Student: The target is FliS, a flagellar secretion chaperone from Paenibacillaceae.

Target sequence: MIYSPYQKYQQAQAQTASKSKLLIMLYDGAIRFVKAGIEGIEERNYEKANNNLCKAQAIIHELISSLNFDYPISKELLTMYEYMLHCLIESNIRKNKEKAEEALEYIVDLRETWMQVTKMPGAVGEA

Starting minibinder: LAELTRQFPGSIDGRQLFEEGAEVLRQAERGRVDMPRLARLRRESRERLEDGETPEQLRARAEAVRARFRAFHAELEAAQ

Here is the predicted structure of the unmutated complex.
């Protein structure tokens, strides 16, 4: 007998852990790129600012694309992501680091909340 | 508290995340952004916003959600 119910549970838990890990990696990537974009603005290196702020936007769009709208919270997450995108776009157009810093606050808050959710017993994909 | 704890993990389509998200991150780390795609996604983003909504109105909605999520985060910490 090759099949095992234990293997099925192990596979599901591994997939859940991988989802949480990838999600945090996306937030961490976006944070790094926004910070590098802010550095670009401070340095008056607008190629650096543009490149990094666009990278952050690309990640936020992927977070939006990954939303499952069968869950009501996804509309609220979309609202936050849309405002973050607005801030990053405005920051890049105006070379205004304060708007990028505002977006960064949103990204960090969400990352920290996701970290806490992944610590809850049975919260991440287990039920 | 319990409702939000359930909804956060459910809000993520894992298949989409693995198929597209990981690749976008890898490309971005290599200094690559598909600018035509980004421009299309920006247009789609604008189309999702409520008709006539100003940036200030969007900010107000986002701040209300952020306040809720910060309260949720504090409750999670207290439960730990």

How does this design sit?

Tutor: Binder F8, I12, L17 and L25 meet hydrophobic target residues including L22, L23, L26 and W114. The binder's third helix crosses target Q57 and H61, while its fourth runs along target M80, Y83 and Y106. All structures and binding changes here are computed predictions, not laboratory measurements.

Student: What happens in the first trial, D13->S + G21->L + Q80->R?

Tutor: Loop residue D13 shares a backbone hydrogen bond with target S66. G21 grazes target L26 and E62, and Q80 grazes target Q116, K119 and M120. The modelled interface deteriorates. S13 keeps the bond and L21 reaches target L22 and L26, but R80 has no steady partner and contacts elsewhere disappear. No single substitution can be blamed.

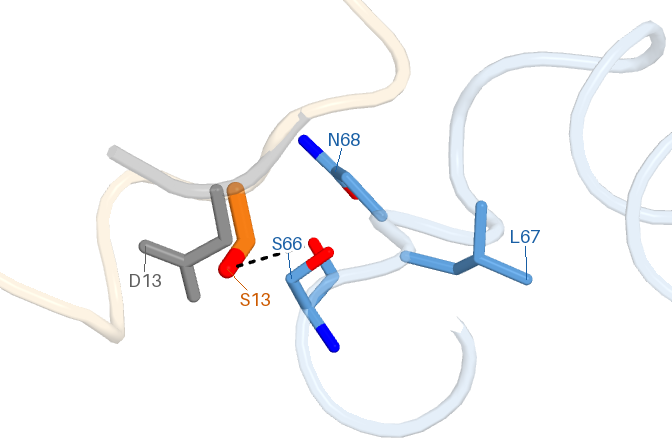
D13->S beside target S66, L67 and N68, with the old side chain gray, the new one orange and target residues blue. Each close-up shows one of several predicted models, with close polar atoms joined by dashes; a bond that most other predictions lack is treated as absent in the text.

Student: What about E63->Q?

Tutor: E63, in helix 4, lies near the like-charged target E102 and bonds through its backbone to target Y106. Predicted binding is about the same. Q63 only brushes Y106, so the lost bond may offset any relief from repulsion.

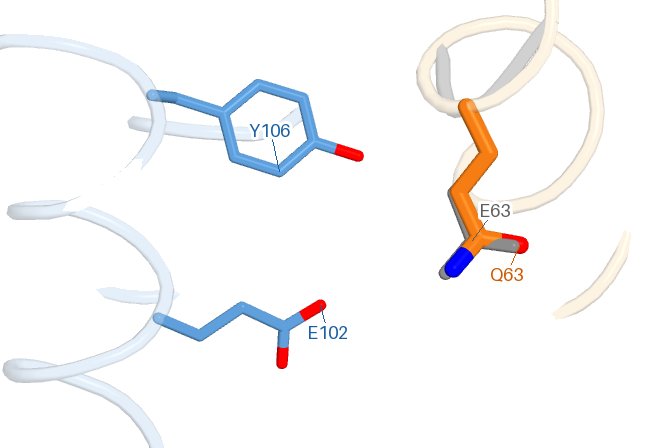
E63->Q beside target E102 and Y106.

Student: And Q16->M?

Tutor: Q16, in helix 2, rests against target S65 and S66. The modelled interface holds level. Methionine retains only the S66 contact, suggesting the amide contributes little.

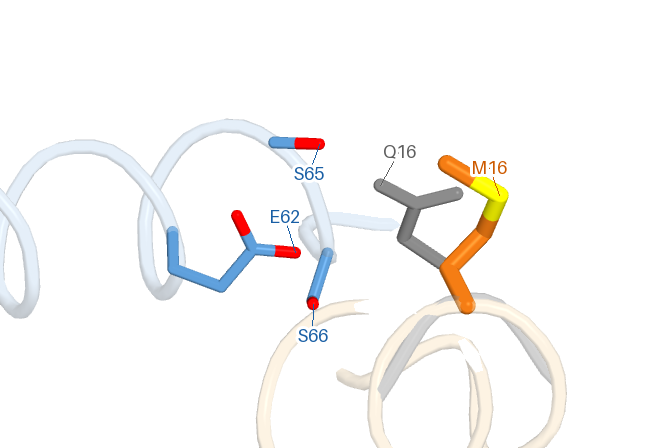
Q16->M near target E62, S65 and S66.

Student: How does Q7->R fare?

Tutor: Q7, in helix 1, touches target Y71, P72 and I73 and hydrogen-bonds to the I73 backbone. The variant is less likely to bind, by the model. Arginine keeps only Y71. Although its neighbours gain contacts, glutamine probably fits this stretch of backbone better.

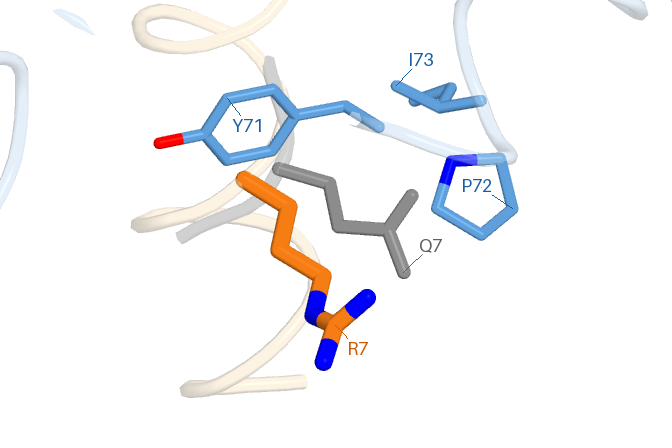
Q7->R beside target Y71, P72 and I73.

Student: What does F18->H do?

Tutor: F18, in helix 2, lies against target S18, K19 and L22. The prediction hardly moves. Histidine preserves those contacts and adds a hydrogen bond to S18, so either ring seems acceptable.

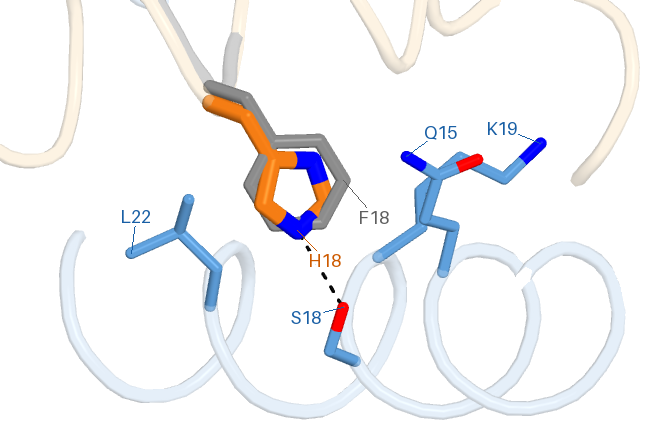
F18->H near target Q15, S18, K19 and L22.

Student: And R42->N?

Tutor: R42, in helix 3, hydrogen-bonds to target Q57 and touches target I89. The modelled interface improves, and this variant replaces the starting design as the current lead. N42 keeps both contacts and also bonds to target H61, while binder Q16 gains a bond to target S65. The short amide probably suits the spacing of Q57 and H61.

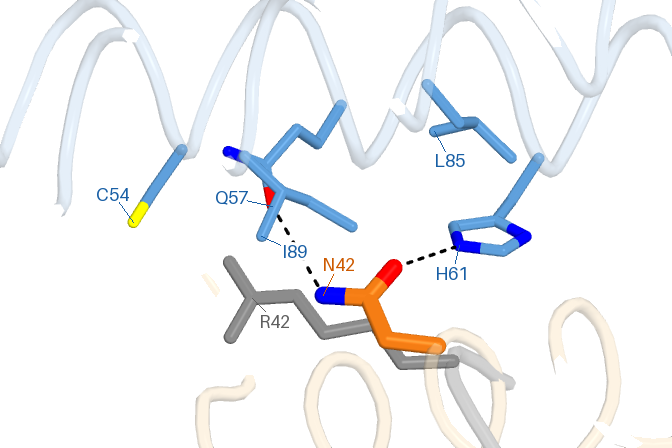
R42->N among target Q57, H61 and I89.

Student: What comes of R37->K + E63->Q + H73->F?

Tutor: R37, in helix 3, forms a salt bridge with target E62. In helix 4, E63 sits near target E102 and H73 touches target Q116. The variant is about as likely to bind as the current lead, by the model. K37 preserves the bridge, Q63 grazes target Y106, and F73 meets target E112 and Q116, apparently an even exchange overall.

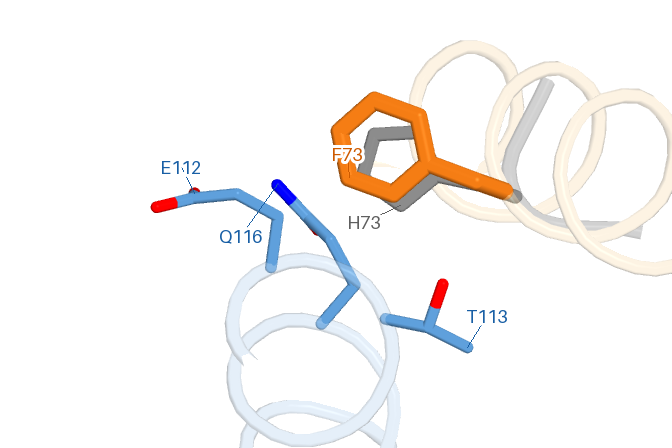
H73->F beside target E112, T113 and Q116.

Student: What about L38->K?

Tutor: L38, in helix 3, nestles against target C54 and Q57. The modelled interface deteriorates sharply. Lysine leaves both to touch target H61 and pair with target E62, which loses its bridge to binder R37. It probably gives up useful packing merely to take a neighbour's partner.

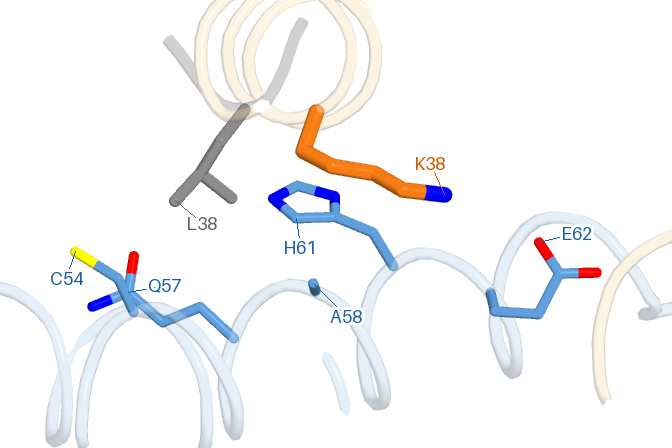
L38->K among target C54, Q57, H61 and E62.

Student: And I12->T + E20->Y + R48->V?

Tutor: Loop residue I12 contacts target K19, L23 and W114. E20 lies near the like-charged target E62, and R48 pairs with target E82. By the model, binding becomes far less likely. The binder shifts: T12 bonds to target Q15, Y20 meets target L22 and E62, and V48 has no steady partner. Losing hydrophobic packing and a salt bridge could both matter, but their effects cannot be separated.

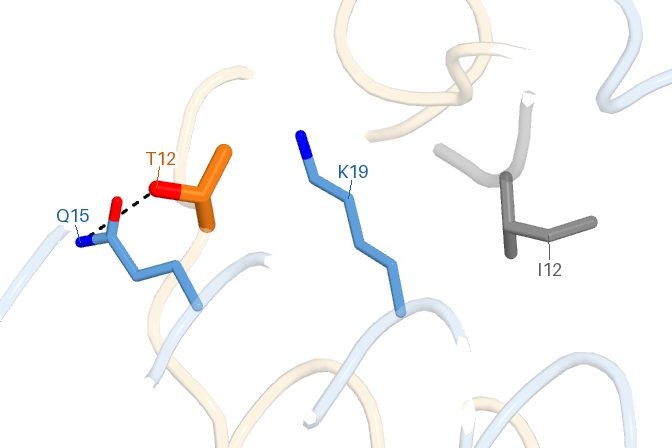
I12->T near target Q15 and K19, with the old binder laid onto the new pose.

Student: How does G10->R + L58->F + F69->Y turn out?

Tutor: G10 skims target N68 and Y71, L58 touches target Y83, and F69 sits among target I73, L77, M80 and L110. There is little predicted change. R10 reaches Y71, and F58 adds target E82 and H86. Y69 bonds to target E76 but leaves L77 and L110, so gains and losses may cancel.

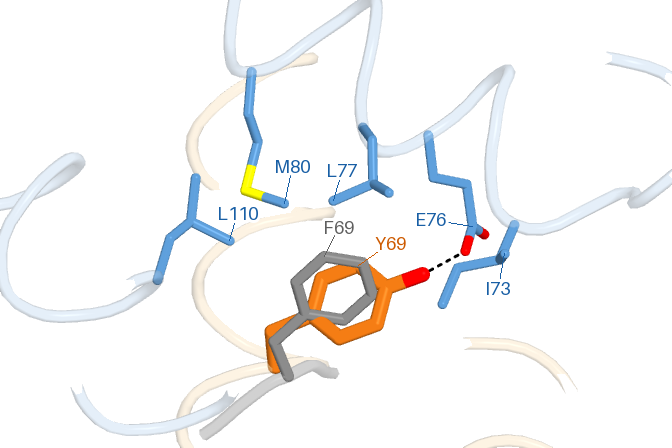
F69->Y among target I73, E76, L77, M80 and L110.

Student: What about E29->D?

Tutor: E29, in helix 2, makes a salt bridge with target R32. The modelled interface is no better or worse. Aspartate keeps the bridge, suggesting that either acid has enough reach.

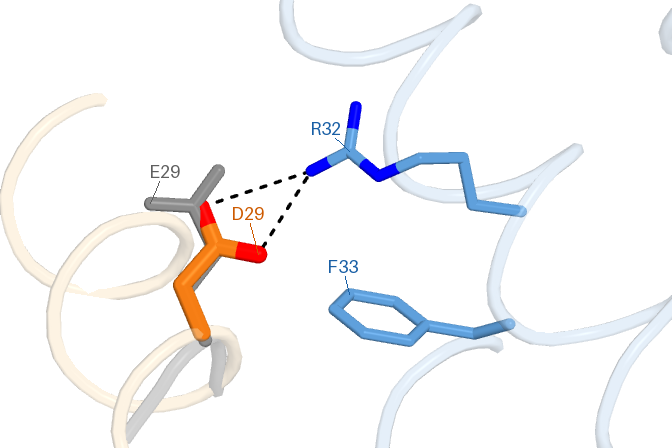
E29->D beside target R32 and F33.

Student: And P9->R?

Tutor: P9, in helix 1, touches target V117 and bonds through its backbone to target K19. This design is more likely to bind, by the model, and becomes the current lead, retaining N42. Arginine keeps those contacts, lies against target M120 and hydrogen-bonds to the backbones of V117 and M120. Its long side chain probably reaches carbonyls available at the end of that target helix.

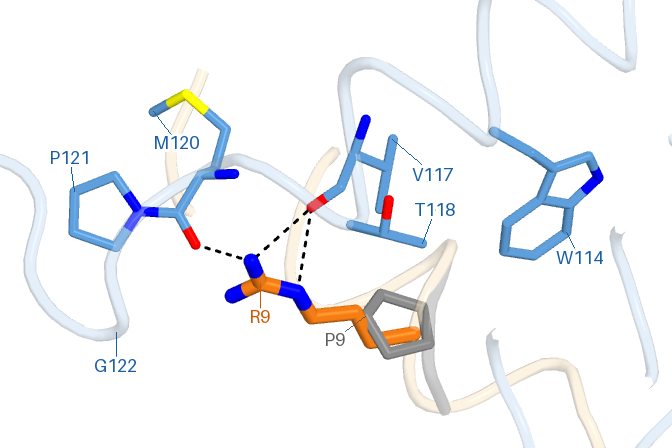
P9->R near target W114, V117, T118 and M120.

Student: What does R26->A change?

Tutor: R26, in helix 2, has no lasting contact with the target. Predicted binding stays level. Alanine has none either, which likely explains the indifference.

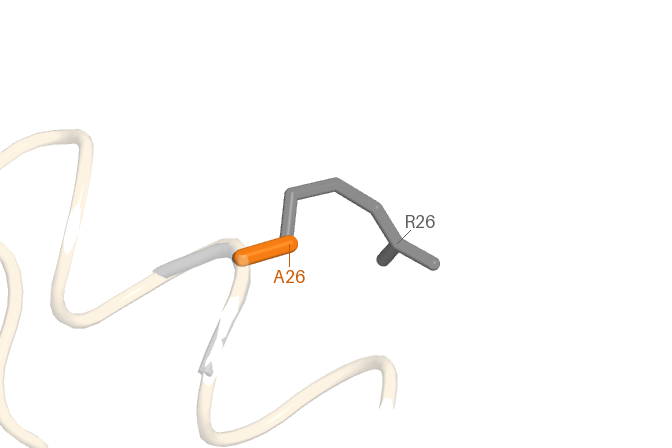
R26->A, with no target residue close enough to draw.

Student: What about L41->Q + V65->I + H73->A?

Tutor: L41, in helix 3, touches target H61. In helix 4, V65 meets target E76 and M80, and H73 meets target E112 and Q116. The modelled interface improves, so all three join the current lead. Q41 stays against H61, I65 adds target T79, and A73 settles on target T113. Isoleucine may fill its space better and alanine may allow a closer fit, but none of the three is tested alone.

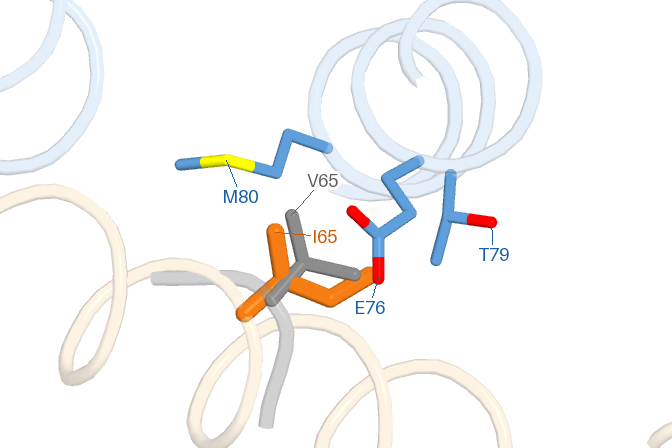
V65->I beside target E76, T79 and M80.

Student: And F8->I + R9->L + R61->N?

Tutor: F8 contacts target I73, T113, W114 and V117. R9 bonds to the target backbone at V117 and M120, and R61, in helix 4, bonds to target T79. The model makes this variant less likely to bind. I8 loses I73 and T113, L9 still touches V117 but cannot form arginine's side-chain bonds, and N61 scarcely reaches T79. Any of these losses could contribute.

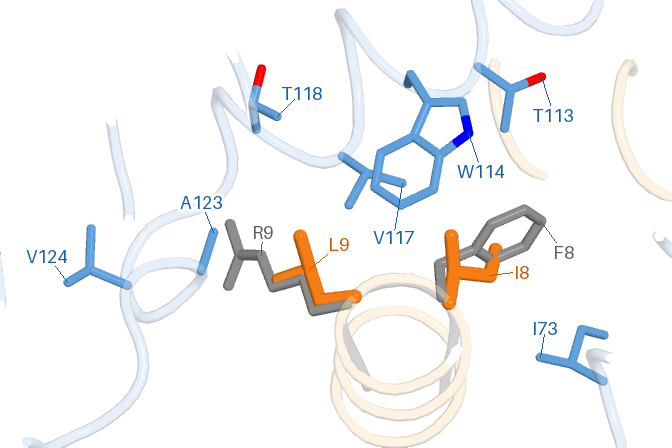
R9->L + F8->I among target I73, T113, W114 and V117.

Student: How does I12->V fare?

Tutor: I12 rests against target K19, L23 and W114. The modelled interface is about as good as before, and the current lead stays. Valine loses L23 but keeps the others and gains a backbone bond to K19, so a smaller hydrophobic residue seems sufficient.

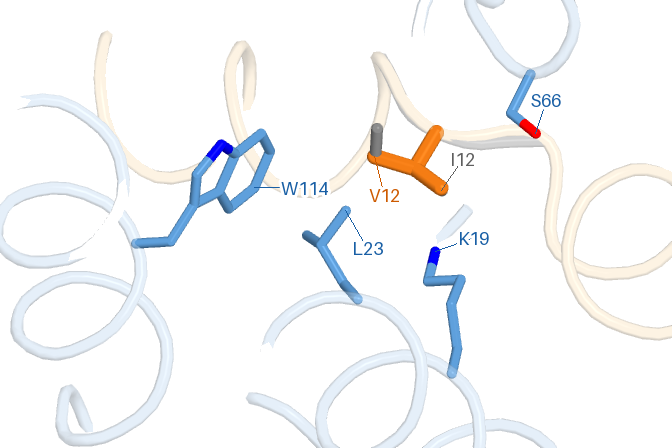
I12->V near target K19, L23, S66 and W114.

Student: Which design is best overall?

Tutor: The one carrying P9->R + L41->Q + R42->N + V65->I + H73->A. By the model, it is far more likely to bind than the start, and its interface is confidently predicted.

Final sequence: LAELTRQFRGSIDGRQLFEEGAEVLRQAERGRVDMPRLARQNRESRERLEDGETPEQLRARAEAIRARFRAFAAELEAAQ

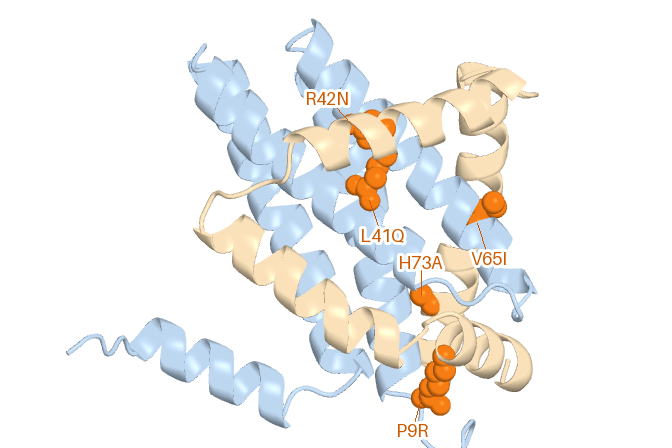
The final complex, with the target pale blue, the binder pale orange and side chains that differ from the start as orange spheres.

Student: What does this target want from a binder?

Tutor: The predictions favor broad hydrophobic packing with well-placed polar side chains. Binder F8, I12, L17, L25, I65 and F69 supply much of the packing, while E29, R48 and R66 pair with opposite target charges, though most of these are never varied alone.

The clearest preferences are for arginine at binder position 9 and glutamine at 7, both reaching target backbone, asparagine at 42 linking target Q57 and H61, and leucine over lysine at 38. Binder Q41, I65 and A73 are favored as a group, and positions 16, 18, 26, 29 and 63 tolerate the substitutions tried, as does 12 with valine.

The predictions argue against arginine at 7 and especially lysine at 38. They also disfavor combinations that shorten side chains at 8, 9 and 61, or that make position 12 polar while changing E20 and removing the R48 salt bridge.